User: The target is a type II toxin-antitoxin HicB family antitoxin from Chitinophagaceae, possibly just one domain of it. What chemical problem does its surface pose for a nanobody?

Target: MTTEKFQLTGIFVQDPDSKGFTAFFAQLPNIIAEGDTEEDATINLIHTVQAVFEHQKDVQVKSFTPDKNIITKPFNLSFA

Starting nanobody: EVQLVESGGGLVQAGGSLRLSCVASGIIKDMKLMAWYRQPPGNERDWVATIKKGTTVYADSVKGRFTVSRDNAKNTLYLQMNSLEPEDTATYYCWDFGNMIWGQGTLVTVSS

Predicted structure:
């Protein structure tokens, strides 16, 4: 069985004032999260990405629903 | 409305230097988190560097050769590129996380 995965590169930038971290994936710069540690920022980033994908999935289905000729198929994404 | 405009790209020989500018126009509030990206010909856009206030982080491929700086009075983000290599050939974009906007890009060509 062959599985294709998207590789994401996590970037962390420390706020020089608060000492907390801002995190984003280099491939997804429009999605950012923050945390007190790199681990917390990572957890929050993953949760935010998951929420964005759930929203985009709902929007895509809604956009195609008026046309009965549209066939939707689920795909699984894996994050490294 | 915020607009980002990159400039300073051009043709340079390997080993050379260029300084790119990214000028922000419009209501510039809280541009604390910004990045440089680059897109090599025929490839995806790659992360180069990020700056948050005074903290900078760099991709391994450019660390030690590239330096990001900012002039808040001019609303300008800079990318100083030294020891350029042919692999640095790309269109360079600035990105502002706060306004979620890209610049138009500036082409850098490094000849061997």
């Amino acid at each position: 069985m062959t599985t294709e995965k998207f590789q994401l590169t996590g970037i962390f930038v420390q706020d020089p004032d608060s000492k907390g971290f801002t995190a984003f994936f280099a491939q997804l710069p429009n999605i950012i999260a923050e945390g007190d540690t790199e681990e917390d920022a990572t957890i929050n980033l993953i949760h935010t990405v998951q929420a964005v994908f759930e929203h985009q999935k709902d929007v895509q289905v809604k956009s195609f629903t008026p046309d009965k000729n549209i066939i939707t198929k689920p795909f699984n994404l894996s994050f490294a | 409305e915020v607009q980002l405009v990159e400039s300073g790209g051009g043709l340079v020989q390997a080993g050379g230097s260029l300084r790119l500018s990214c000028v922000a126009s419009g209501i510039i509030k809280d541009m604390k988190l910004m990045a440089w990206y680059r897109q090599p010909p025929g490839n995806e856009r790659d992360w180069v560097a990020t700056i948050k206030k005074g903290t900078t982080v760099y991709a391994d491929s450019v660390k030690g050769r590239f330096t990001v700086s900012r002039d808040n009075a001019k609303n300008t983000l800079y990318l100083q590129m030294n020891s350029l290599e042919p692999e640095d050939t790309a269109t360079y974009y600035c990105w502002d996380f706060g306004n979620m906007i890209w610049g138009q890009g500036t082409l850098v060509t490094v000849s061997s």

Advisor: The binder has to cover greasy side chains while accommodating the polar groups beside them. The target's strands expose I11, V13 and F24, next to a patch formed by A26, P29 and I32. A neighbouring loop carries the acids D15 and D17, which are costly to strip of water without a partner.

All structures and binding changes here are computed from predicted interfaces, and none is measured. Numbering runs sequentially along each chain, without an antibody scheme. Each mutant is compared with the parent, the best design so far.

User: What does G54A+F97Y do to the starting nanobody?

Advisor: The modelled interaction gets much weaker, and no reliable pose emerges. In the parent, CDR3 residue F97 rests against target F24, P29 and I32, while G54 in CDR2 only grazes target P16. Tyrosine may push a hydroxyl into a nonpolar patch, or alanine may restrict the loop. This pair cannot separate the two.

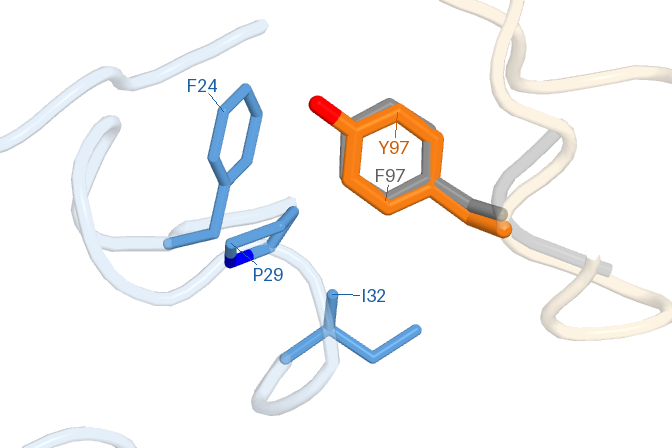
F97Y beside target F24, P29 and I32, with the old side chain gray, the new one orange and target residues blue. The close-ups each come from a single predicted structure, whose polar contacts are dashed; the text goes by what most predictions agree on, which may be fewer bonds.

User: And T55E+F97S?

Advisor: This also weakens the modelled interaction greatly, leaving the binding geometry uncertain. Binder T55 normally touches target V13 and hydrogen-bonds to the backbone of Q14. Glutamate brings negative charge toward an already acidic loop, while serine removes the ring at binder position 97. Either could be costly.

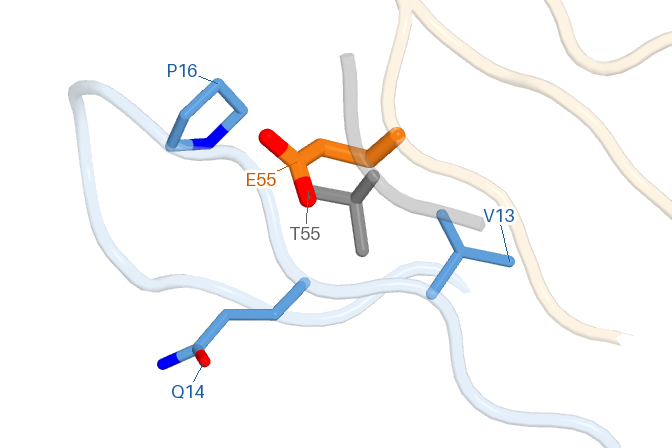
T55E near target V13, Q14 and P16.

User: What about W95F+M100Q in CDR3?

Advisor: The modelled interaction gets weaker. Binder W95 spans target P29 and N30, but the smaller phenylalanine reaches only P29. Glutamine at binder position 100 still lies against target N30, as methionine does. The reduced ring coverage is a plausible cause, though the more polar glutamine may contribute.

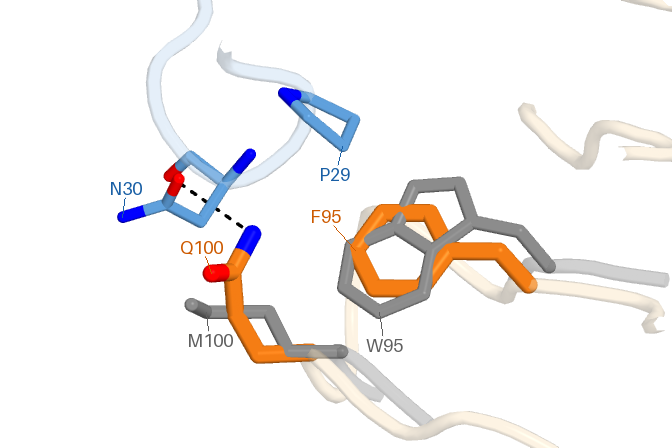
W95F+M100Q with target P29 and N30.

User: How does F97Y+M100L fare?

Advisor: The modelled interaction is far weaker, with no trustworthy placement of the binder. Leucine swaps the flexible methionine beside target N30 for a branched chain. Tyrosine at binder position 97 has now accompanied the same result with two different partners, which points toward its hydroxyl.

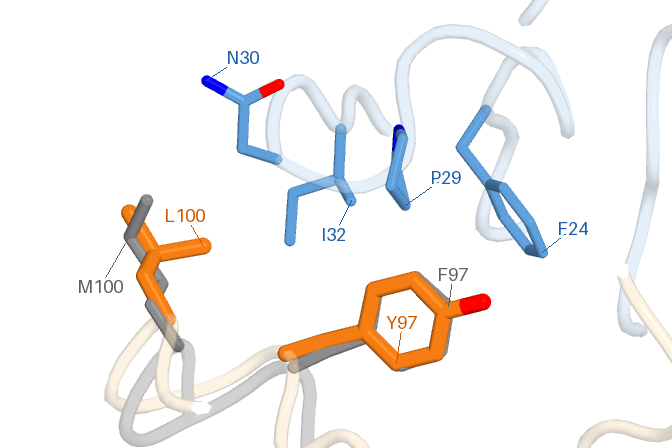
F97Y+M100L with target F24, P29, N30 and I32.

User: What happens with K52L+V57I in CDR2?

Advisor: The modelled interaction gets stronger, and this mutant becomes the parent. Binder K52 forms salt bridges with target D15 and E34 and a hydrogen bond to T22. Leucine gives these up but still leans on target V13 and D15. Isoleucine at binder position 57, like valine, only brushes target I11, F12 and V13. Elsewhere, binder W95 gains a hydrogen bond to the backbone of target P29, and binder T50 loses touch with target V13.

One inference is that lysine's polar bonds barely repay the cost of shedding water, so leucine suits the spot beside target V13 better. Neither mutation is tested alone, however.

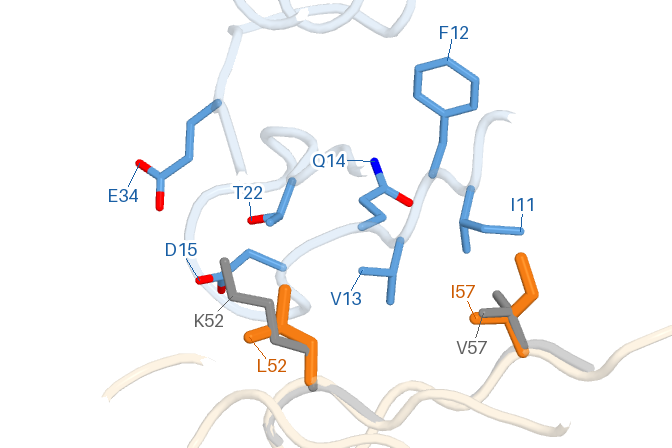
K52L+V57I near target I11, F12, V13, D15, T22 and E34.

User: From that parent, what does T50Y+L52Y do?

Advisor: It makes the modelled interaction much weaker, and the complex cannot be placed with confidence. Binder T50 sits against target F24, and binder L52 against target V13 and D15. Two large rings so close together may crowd the target's strands.

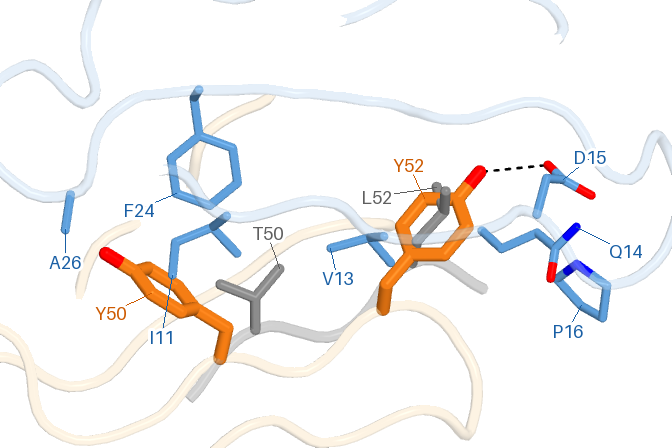
T50Y+L52Y near target V13, D15 and F24.

User: And T50V+L52H at the same positions?

Advisor: Again the modelled interaction weakens sharply. Valine still meets target F24, and histidine still meets target V13 and D15. But binder W47, in the framework, loses target F24, and binder W95 loses its hydrogen bond to target P29. Replacing threonine's hydroxyl with a methyl, or leucine with a polar ring, may shift how the binder sits.

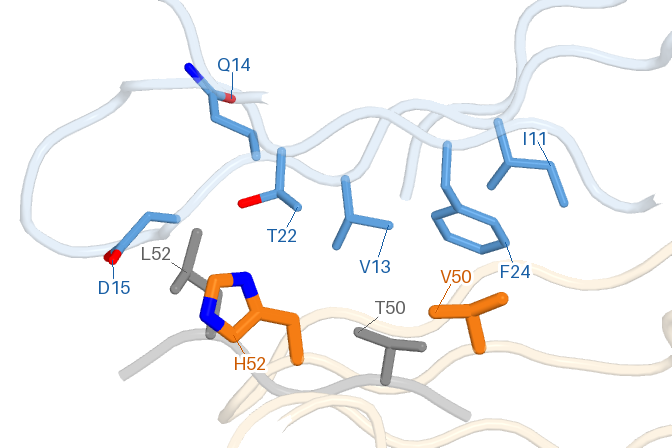
T50V+L52H near target V13, D15, T22 and F24.

User: What comes of I57V+F97H?

Advisor: The result is a weaker modelled interaction. The restored binder V57 contacts target V13. Histidine keeps phenylalanine's contacts with target F24, P29 and I32 and adds a hydrogen bond to the P29 backbone, while binder W95 loses its own. The patch probably prefers a fully nonpolar ring, even over one that can hydrogen-bond.

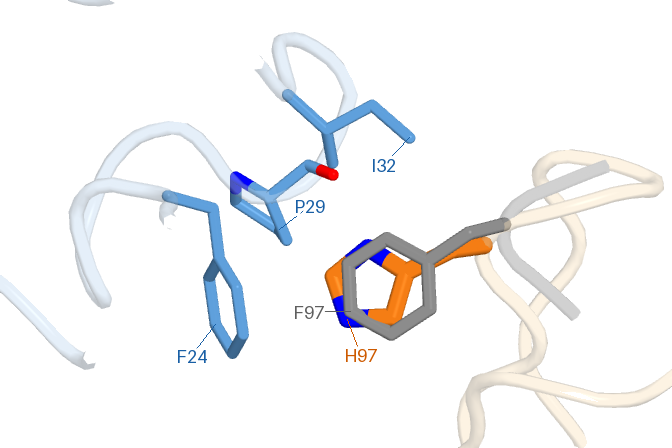
F97H against target F24, P29 and I32.

User: How about T55N+I57V?

Advisor: With this pair the modelled interaction strengthens, so it is carried forward as the parent. Asparagine keeps threonine's hydrogen bond to the backbone of target Q14 and trades contact with V13 for contact with P16. Binder V57 now nestles against target V13 and I70. Both residues may fit their surroundings better, so the credit cannot be divided.

Binder W95 loses its hydrogen bond to target P29 here too, suggesting that bond is dispensable. I57V also accompanies both a gain and a loss, which strengthens the suspicion of F97H in the previous mutant.

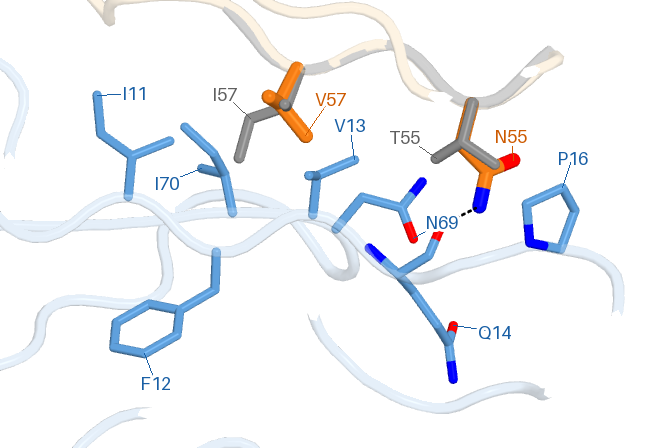
T55N+I57V near target V13, Q14, P16 and I70, with the old binder laid onto the new pose.

User: What is the effect of V57N+W95T?

Advisor: The modelled interaction becomes far weaker, without a dependable pose. Asparagine puts an amide where binder V57 meets nonpolar target V13 and I70. Threonine removes the broad ring covering target P29 and N30. Both mutations plausibly give up useful packing.

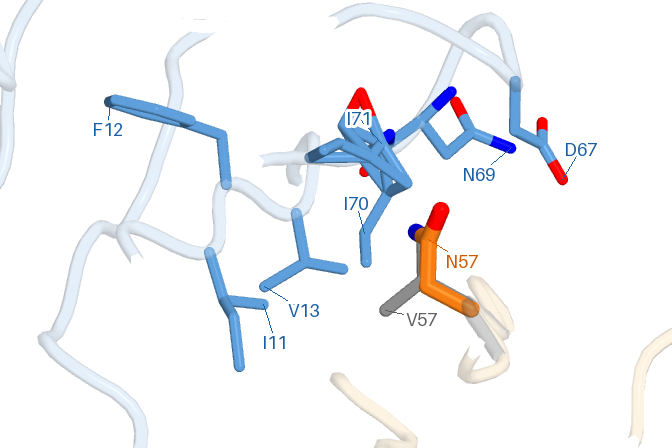
V57N near target V13, N69 and I70, with the mutant laid onto the parent's pose.

User: And K53Y+M100T?

Advisor: A large weakening of the modelled interaction follows. Tyrosine retains binder K53's packing against target D15 and P16 but cannot replace its salt bridges to D15 and D17. The shorter threonine at binder position 100 hardly reaches target N30. Unlike the lysine once at binder position 52, K53 may supply a valuable charge, though the lost methionine contact could also matter.

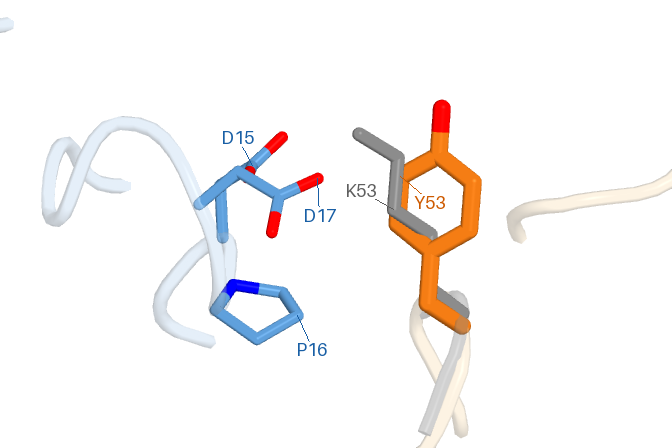
K53Y beside target D15, P16 and D17.

User: What does L33V+T50V give?

Advisor: It gives a much weaker modelled interaction. Binder L33, in CDR1, reaches target I32, whereas valine only skims T22. Binder V50 touches target V13 as well as F24, yet binder W47 loses F24. Both T50V mutants share that loss, so valine may disturb the neighbouring tryptophan's fit.

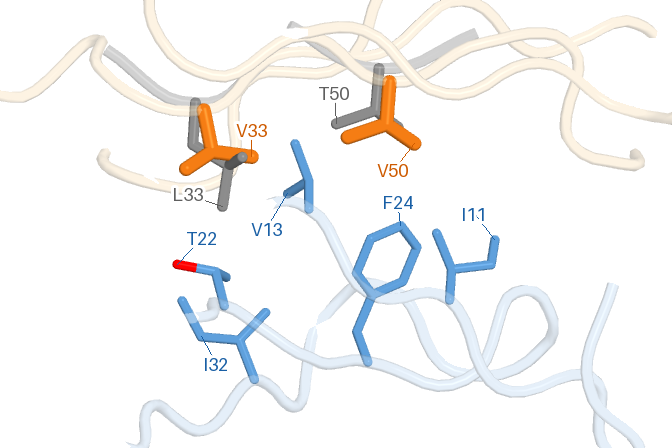
L33V+T50V near target V13, T22, F24 and I32.

User: How does L52F+V57P turn out?

Advisor: The modelled interaction gets considerably weaker. Phenylalanine keeps leucine's contacts with target V13 and D15. Proline holds on to target V13 but loses I70, and binder N55 slips off target P16. Proline removes a backbone NH and could distort the binder's strand. Also, all three rings tried at binder position 52 accompany large losses, although each comes with another mutation.

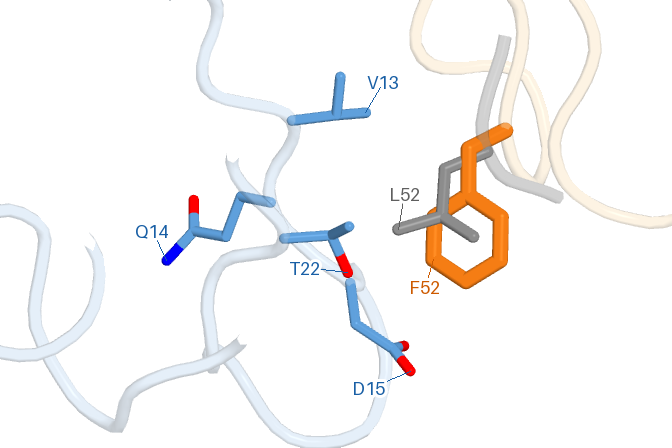
L52F near target V13, Q14, D15 and T22.

User: What about L33F+N55Q?

Advisor: The modelled interaction weakens. Phenylalanine at binder position 33 broadens the contact from target I32 to include T22 and F24. Glutamine, one carbon longer than asparagine, stays against target P16 but loses the hydrogen bond to the Q14 backbone. That loss may outweigh the extra packing, or the new ring may itself fit poorly.

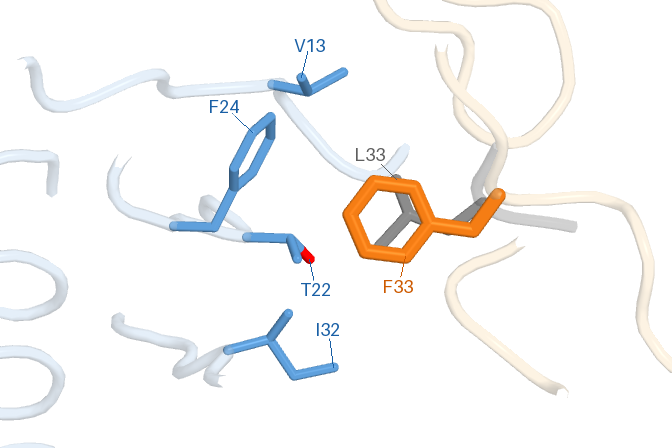
L33F near target V13, T22, F24 and I32.

User: And G54N+N55Y?

Advisor: Here the modelled interaction is much weaker. Asparagine at binder position 54 only grazes target P16, as glycine does. Tyrosine loses both the hydrogen bond to target Q14 and the packing against P16, making only faint contact with V13 and Q14. Binder V57 loses target V13, while binder T50 picks it up. This turn probably needs a compact hydrogen-bonding side chain at 55, and perhaps glycine's flexibility at 54.

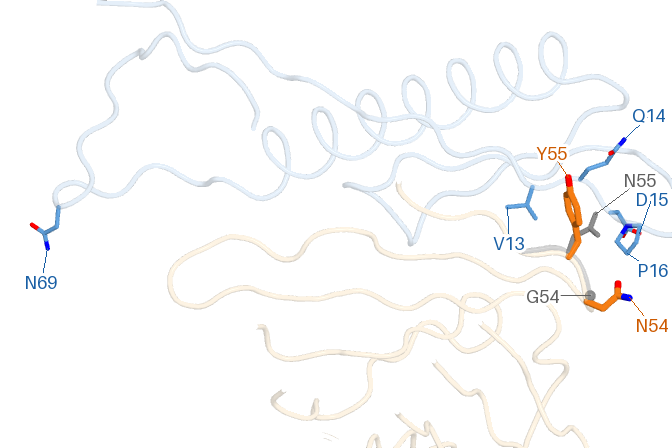
G54N+N55Y near target V13, Q14, D15 and P16.

User: What happens with V57T+F97Y?

Advisor: The modelled interaction gets far weaker, and no convincing pose is found. Threonine resembles valine in shape but brings a hydroxyl toward target V13 and I70. Because F97Y also accompanies large losses without it, this says little about threonine itself.

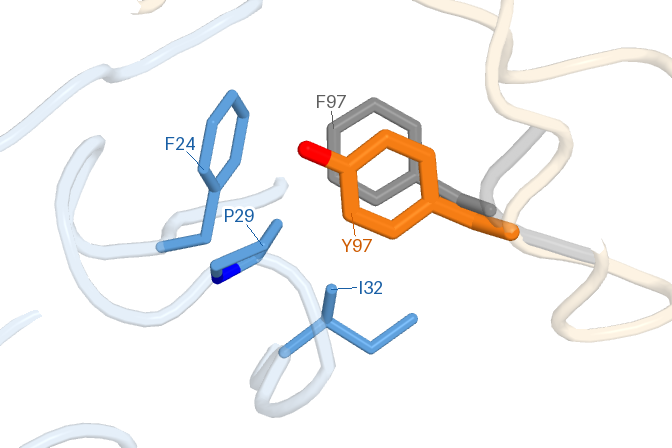
F97Y next to target F24, P29 and I32.

User: And N55L+F97Y?

Advisor: The modelled interaction weakens greatly, with the pose unresolved. Leucine's side chain cannot hydrogen-bond to the backbone of target Q14. Still, all four F97Y mutants lack a reliable pose. The simplest inference is that target F24, P29 and I32 leave neither room nor a partner for the hydroxyl.

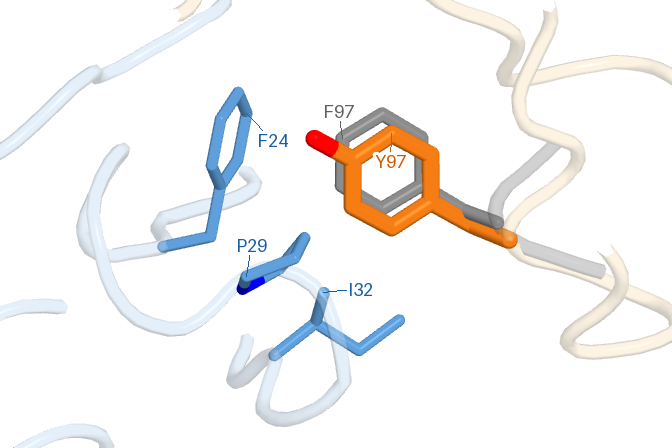
F97Y facing target F24, P29 and I32.

User: Which design comes out best overall?

Advisor: The one carrying K52L+T55N, with position 57 back to its original valine. Its modelled interaction is stronger than the starting nanobody's, and its predicted interface is moderately confident.

Final nanobody: EVQLVESGGGLVQAGGSLRLSCVASGIIKDMKLMAWYRQPPGNERDWVATILKGNTVYADSVKGRFTVSRDNAKNTLYLQMNSLEPEDTATYYCWDFGNMIWGQGTLVTVSS

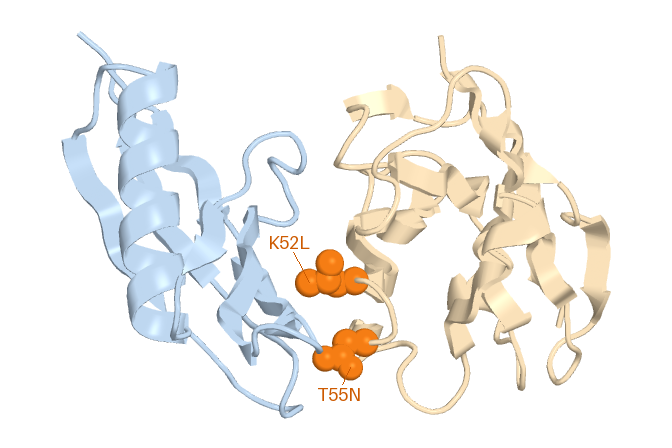
The final complex, with the target pale blue, the binder pale orange and side chains that differ from the start as orange spheres.

User: So what does this target want from a binder?

Advisor: The predictions favor a nonpolar, largely aromatic face over the target's greasy patch. Binder F97 covers target F24, P29 and I32, with binder L33 also on I32. Binder W95 and M100 cover target N30. The unmutated framework completes that face: binder W47 lies on target I11, F24 and A26, binder Y37 and W102 meet target P29, and Y37 hydrogen-bonds to the target's A26 backbone.

In CDR2, they favor threonine at 50 and aliphatic residues around target V13, namely leucine at 52 and valine at 57. Polar groups appear useful where they have well-placed partners: binder N55 with the backbone of target Q14, and binder K53 with target D15 and D17. Binder K63 also forms a salt bridge with target D67, though its value is untested.

The predictions argue against polar replacements at binder position 97, especially tyrosine, and against rings at 52, valine at 50, smaller residues at 95, and losing the hydrogen bond at 55 or the charge at 53. Since every mutant changes two residues, these preferences are inferences, firmest where a pattern repeats.